# Tuning a minibinder against a Chloroflexota SHSP domain

The target is an SHSP domain-containing protein from unclassified Chloroflexota, possibly just one domain of it: MDEFFSFQPLAELRMIREALRQLLEGGWAGPRDLLPSALTSVIVLTDVLDSGRALVVRASMPGVTAEHLKVTLTGDTLTIKGEVRVDPAMEGGTYLRRERHTTTFARTLRLPIAVDAGQAEAVLREGVLTLTLPKRESVLPRAIEVSTG

The starting binder is a 76-residue helical miniprotein: SSYERARRTLEALARRNPRLADRIREGLDVLPEEGASDEDRFYSPIIIIYATQTGDPELLDLAIRKVRDYFRRLAQ

The predicted pose of the binder on its target:
């Protein structure tokens, strides 16, 4: 059985809330308990904003670096995948304790408006992915000229 | 660091969510500054981020209480 979860859109918030409540209420021993929880594979919470000329998508991806982030758009389907890797800045030292492991995040969204993937931009900053997806010109408002008869 | 990135994420979430902003700032206040283990510094802000992103203020309050109580016990 795959460890990857499939969620219906309406149920995703309920599952996240329930998993987090179970974590916090069920014998909570400390922050490290997040590591074995189901939350690590389903936590890409995502906002989609219509800015008028573009869709702006923001996804929380704590610990993901740009080297381990893949964003694809196929038709109207946006897929965001990320991986948390060991901090390479620690290569010069000696670990006295090492409990972090690779965690994979994935989210698939259907976009409500046609976008121009060729002009899309992606910026990862402070654990937040921001995608700017310009709308296709065919869906932008057009002025209708008014004539006098 | 991951800890500093997570704190900046929470600050950004507070700016974006006026209804939860005071709670998110309370969450920042209960996070460890120094002296906590690497794992505690890594996971404690992530718990607060997940709770914030559910949009559920009672769950965020619970997460904040659990993190606060944990670090108070360590200080005993």
């Amino acid at each position: 059985m795959d460890e990857f979860f499939s969620f219906q859109p309406l149920a995703e918030l309920r599952m996240i809330r329930e998993a987090l409540r179970q974590l916090l209420e069920g014998g909570w021993a400390g922050p490290r308990d997040l590591l074995p929880s189901a939350l690590t594979s389903v936590i890409v919470l995502t906002d989609v904003l219509d800015s008028g000329r573009a869709l702006v998508v923001r996804a929380s991806m704590p610990g993901v670096t740009a080297e381990h982030l893949k964003v694809t758009l196929t038709g109207d389907t946006l897929t965001i995948k990320g991986e948390v890797r060991v901090d390479p800045a620690m290569e010069g030292g000696t670990y006295l304790r090492r409990e972090r492991h690779t965690t994979t995040f994935a989210r698939t969204l259907r976009l409500p408006i046609a976008v121009d993937a060729g002009q899309a931009e992606a910026v990862l900053r402070e654990g937040v992915l921001t995608l700017t997806l310009p709308k296709r010109e065919s869906v932008l408002p057009r002025a209708i000229e008014v004539s006098t008869g | 660091s991951s800890y500093e990135r997570a704190r900046r994420t929470l600050e950004a979430l507070a700016r974006r969510n006026p209804r939860l902003a005071d709670r998110i700032r309370e969450g920042l206040d209960v996070l460890p500054e120094e002296g906590a283990s690497d794992e505690d510094r890594f996971y404690s802000p992530i718990i607060i981020i997940y709770a914030t992103q559910t949009g559920d203020p009672e769950l965020l309050d619970l997460a904040i209480r659990k993190v606060r109580d944990y670090f108070r016990r360590l200080a005993q």

The binder's helices 3 and 4 lie against a largely hydrophobic stretch of the target running from Arg17 to Leu45. Its helix 1 reaches the target's Asp47 and Glu126. All structures here are computed, as is every verdict on whether binding strengthens, weakens or holds.

## Round 1

I46L, in the binder's helix 3, ranks lower than the starting design. The original isoleucine rests on target Leu34. Leucine only moves a branch along the side chain, yet the variant has no reliable pose, so contacts cannot explain the drop.

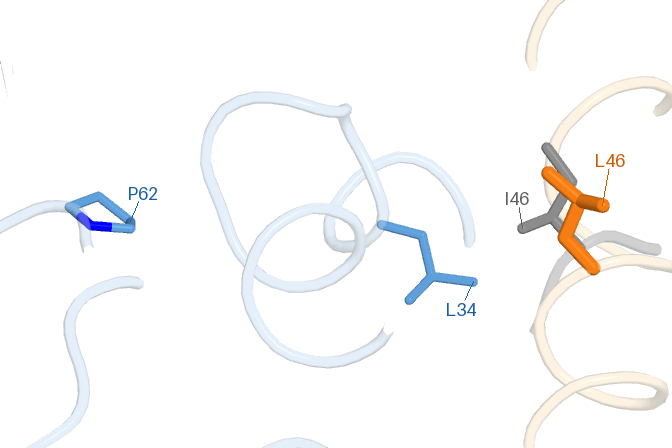
I46L near target Leu34 and Pro62, with the old side chain gray, the new one orange and target residues blue. Throughout, dashed lines are the polar contacts of just the one model drawn; the text goes by what most predictions agree on, which may be fewer bonds.

## Round 2

R5E, I46L and Y50I together are predicted to stabilize the complex, giving a new running best. In binder helix 1, Arg5 only grazed target Glu126, whereas Glu5 lies against target Gly63. In helix 3, Leu46 keeps target Leu34 and adds Pro62, while Ile50 keeps target Leu34 and Leu39 and adds Ile43. Aliphatic side chains plausibly suit this oily surface, but no single substitution can take the credit. Since I46L alone ranked lower, context seems to matter.

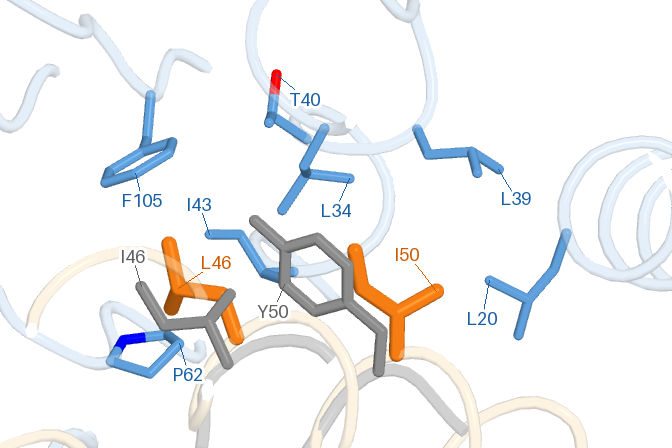
Y50I and I46L among target Leu34, Leu39, Ile43 and Pro62.

## Round 3

With I48Q, predicted affinity falls sharply. Ile48, in binder helix 3, has no lasting target contact, and the variant cannot be placed with confidence. A polar amide may disturb the binder's own hydrophobic packing.

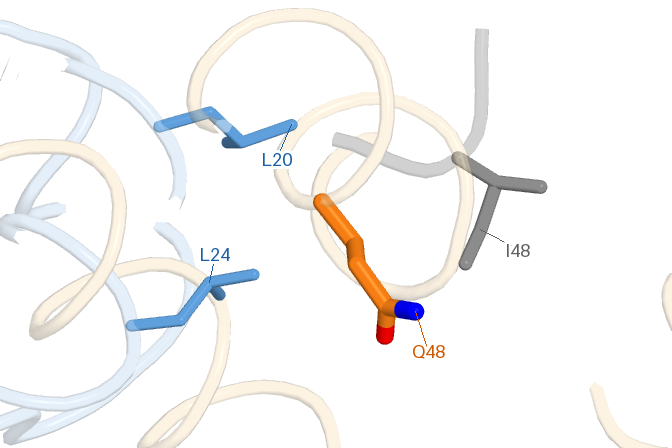
I48Q, laid onto the earlier design's pose, near target Leu20 and Leu24.

## Round 4

A51M ranks far lower than the running best. Ala51, also in binder helix 3, just brushes target Leu20, and methionine leaves the binding pose uncertain. There may be no room here for a long side chain.

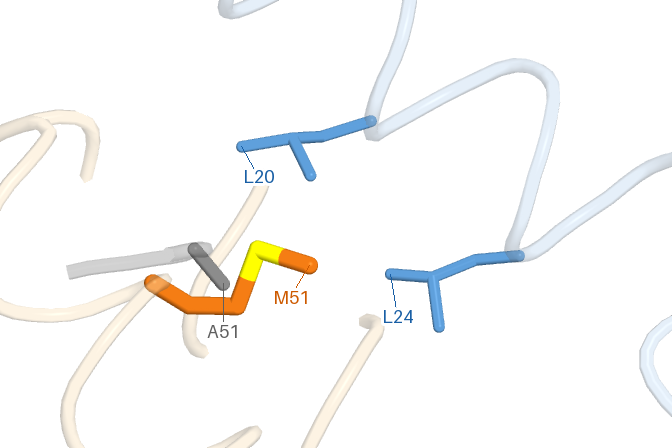
A51M beside target Leu20 and Leu24.

## Round 5

A63G is predicted to destabilize the complex greatly. Ala63, in binder helix 4, makes only glancing contact with target Leu24, and no dependable pose emerges with glycine. Glycine's flexibility may loosen the helix.

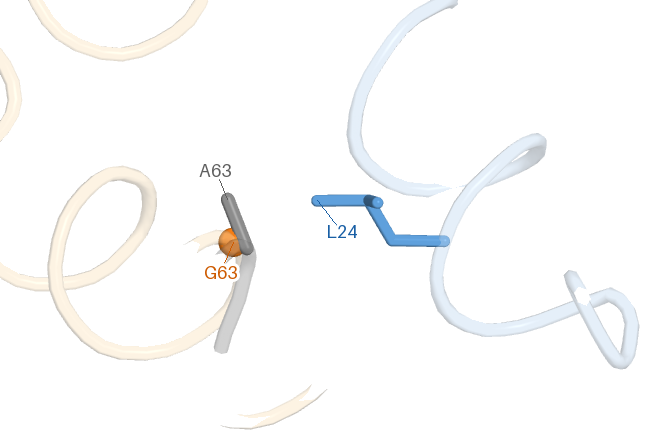
A63G beside target Leu24.

## Round 6

The helix 3 combination D38Q, E39D and T54Y ranks lower. Binder residue 38 shifts from target Pro88 to Val86. The shorter Asp39 loses Glu39's salt bridge to target Arg32 and its packing on Val86. Tyr54 keeps a backbone hydrogen bond to target Arg17 and reaches Leu13 and Ile16, but binder Leu46 and Ile47 leave target Leu34. The losses may outweigh the gains, though the substitutions cannot be judged separately.

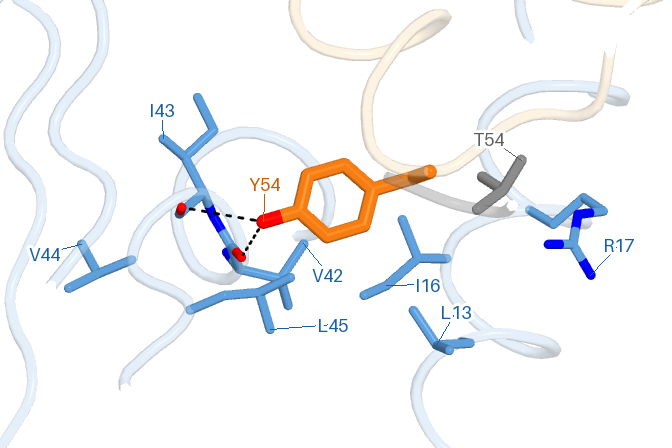
T54Y near target Leu13, Ile16 and Arg17.

## Round 7

Predicted affinity rises with T9I, which joins the running best. In binder helix 1, Thr9 touched only target Pro62, while Ile9 also covers Leu45 and Ser60. Isoleucine keeps threonine's branching but replaces its hydroxyl with hydrocarbon, which probably fits this patch better. Nearby, binder Glu5 gains a hydrogen bond to the backbone of target Gly63.

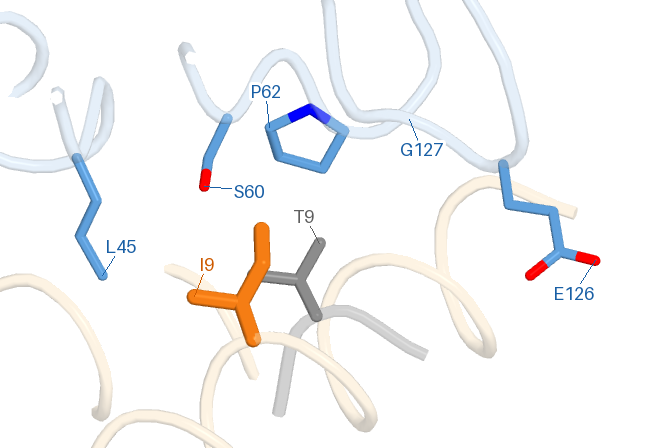
T9I with target Leu45, Ser60 and Pro62.

## Round 8

Combining E39D, D40M and F71Q makes the design rank far lower. In binder helix 3, Asp39 trades a salt bridge with target Arg32 and a hydrogen bond with His101 for a salt bridge with Arg100. Met40 settles on target Pro31, while Gln71, in helix 4, loses phenylalanine's faint contact with that proline. These exchanges hardly explain so large a fall; losing Phe71 may also weaken the binder's core.

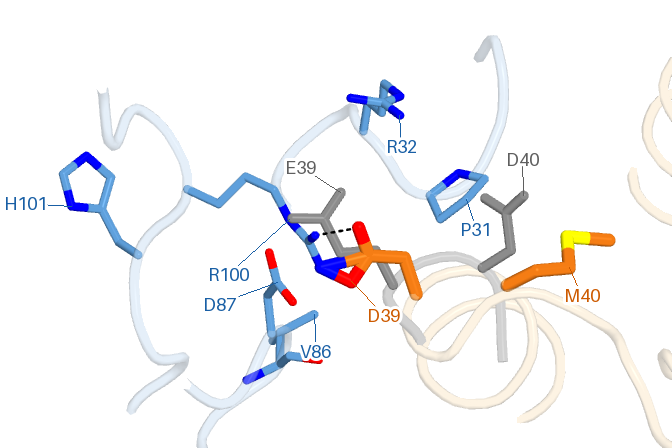
E39D and D40M near target Pro31, Arg32, Arg100 and His101.

## Round 9

E5V brings a steep fall in predicted affinity. Binder Glu5 nestles against target Pro62, Glu126 and Gly127 and hydrogen-bonds to the backbones of Gly63 and Gly127. With valine, the pose becomes unreliable. Its short, nonpolar side chain cannot form such bonds, a likely part of the cost.

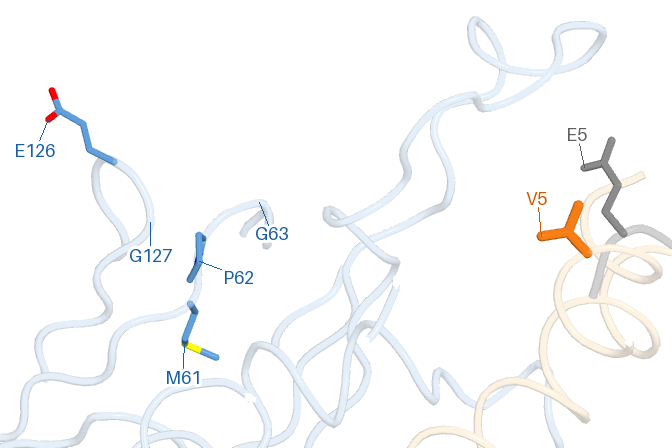
E5V near target Pro62, Gly63, Glu126 and Gly127.

## Round 10

E5S also ranks below the running best, by a smaller margin. Binder Ser5 keeps none of glutamate's contacts, and binder Ile9 and Leu13 slip from target Ser60 and Leu45, respectively. Taken with valine, this suggests that the position needs reach as well as polarity.

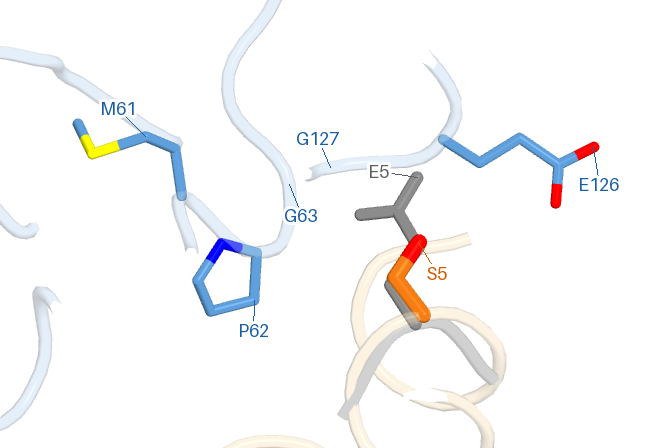
E5S near target Pro62, Gly63, Glu126 and Gly127.

## Round 11

L46A is predicted to destabilize the complex severely. Binder Leu46 now sits among target Leu35, Ile43 and Phe105, of which alanine reaches only Ile43. Binder Glu5 also loses its hydrogen bond to target Gly63. The methyl group probably leaves a hydrophobic pocket underfilled. Bulk alone seems insufficient as a rule, since leucine and isoleucine differed in round 1.

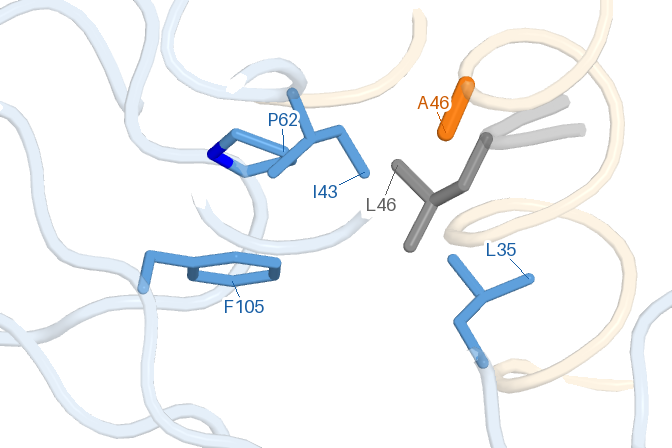
L46A with target Leu35, Ile43 and Phe105.

## Round 12

Y43E lowers predicted affinity. Tyr43, in binder helix 3, spreads over target Pro31, Arg32, Leu35 and Val86 and hydrogen-bonds to Thr103. Glutamate keeps only Pro31 and bonds to target His101 instead, while binder Arg8 loses its salt bridge. A carboxylate appears to be a poor replacement for a broad ring with a polar tip.

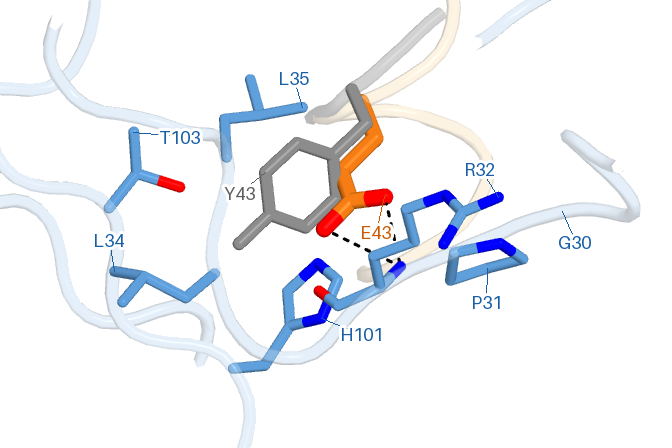
Y43E near target Pro31, Arg32, Leu35, His101 and Thr103.

## Round 13

The R8M variant ranks lower. Arg8, in binder helix 1, forms a salt bridge with target Glu126, whereas methionine finds no stable partner. Both side chains are long, so the missing positive charge is the likely cause.

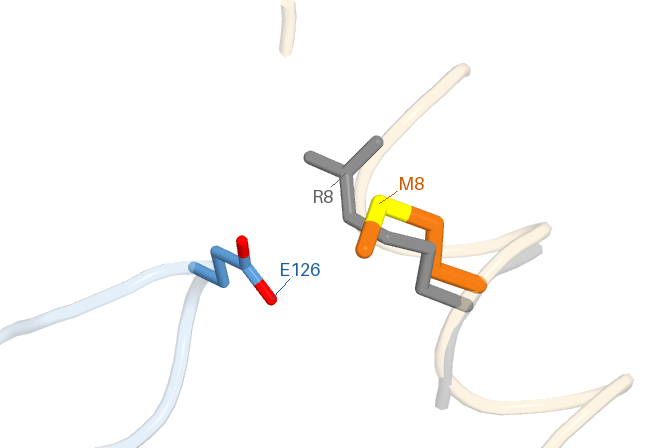
R8M beside target Glu126.

## Round 14

P45G is predicted to stabilize the complex and is carried forward. Neither residue contacts the target steadily from this position in binder helix 3. Elsewhere, binder Ser37 and Asp40 engage target Arg32, and binder Phe42 moves from target Thr103 to Pro62, while binder Tyr43 leaves target Leu35. Proline distorts helices, so removing it may let this one settle differently, though the contacts do not establish that.

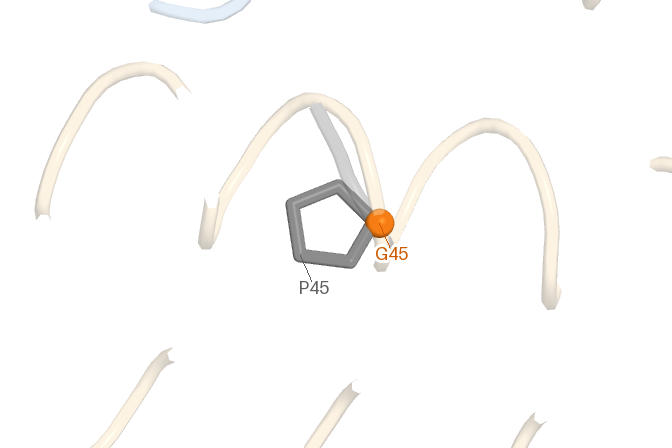
P45G, with no target residue close enough to be drawn.

## Round 15

For F42L, Q53M and V67T together, predicted affinity drops heavily. In binder helix 3, Phe42 spans target Pro62, Gly63, Val84 and Val86, but leucine retains only Val86. Met53 exchanges glutamine's contact with target Val42 for Phe5 and Leu45. In helix 4, Thr67 loses valine's light touch on target Trp28. The lost aromatic surface is a plausible cause, but it is not tested alone.

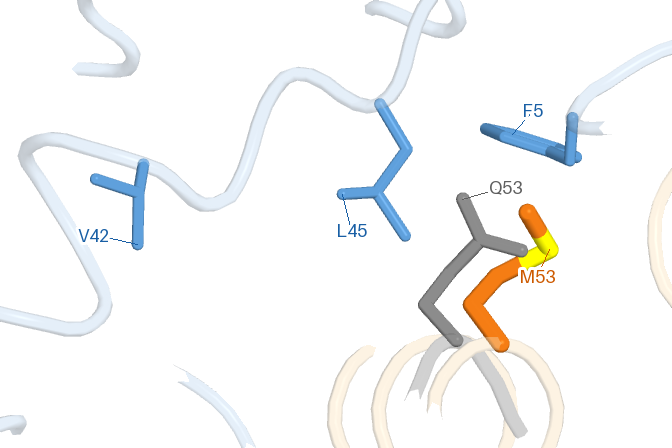
Q53M with target Phe5, Val42 and Leu45.

## Round 16

K66G ranks far below the running best. Lys66, in binder helix 4, lays its hydrocarbon stem along target Leu24 and Trp28 and hydrogen-bonds to the Leu24 backbone. Glycine merely skims Trp28, and binder Ser37 and Asp40 release target Arg32. Both lost contacts and a looser helix could contribute.

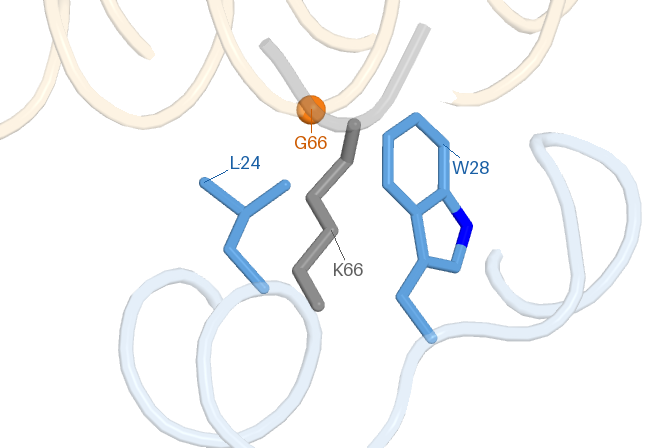
K66G beside target Leu24 and Trp28.

## The resulting design

The overall best comes from round 14 and carries R5E, T9I, P45G, I46L and Y50I. It ranks far higher than the start, and its interface is predicted with confidence: SSYEEARRILEALARRNPRLADRIREGLDVLPEEGASDEDRFYSGLIIIIATQTGDPELLDLAIRKVRDYFRRLAQ

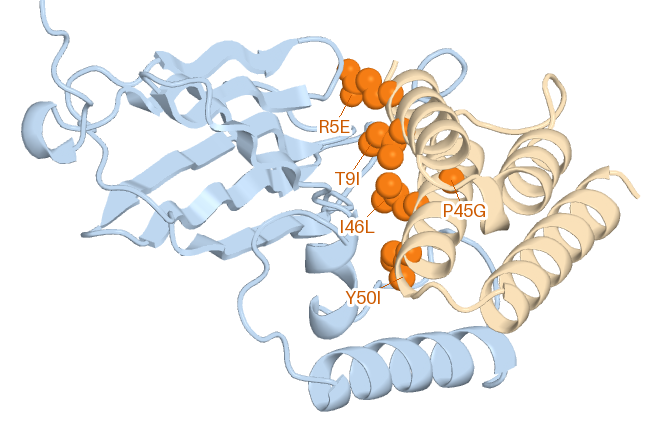
The whole final complex, with the target pale blue, the binder pale orange and side chains that differ from the start as orange spheres.

## What the target wants

The predictions favor a hydrophobic center on binder helix 3. Leu46 fills the space among target Leu35, Ile43 and Phe105, and Ile50 meets target Leu20, Leu39 and Val42. Binder Tyr43 supplies a ring against target Pro31; Phe42 supplies another against Val84 and Val86, though its value is less certain.

On binder helix 1, they favor hydrophobic Ile9 over target Leu45 and Pro62, a long polar Glu5 reaching the backbones of target Gly63 and Gly127, and positive Arg8 opposite target Glu126. On helix 4, long-stemmed Lys66 suits target Leu24 and Trp28. Binder Glu39 and Asp40 pair with target Arg32, but neither is tested alone.

The predictions disfavor shortening binder positions 5, 46 or 66, making 43 acidic or neutralizing 8. Positions with little target contact matter too: avoid glutamine at 48, methionine at 51 and glycine at 63, and prefer glycine to proline at 45.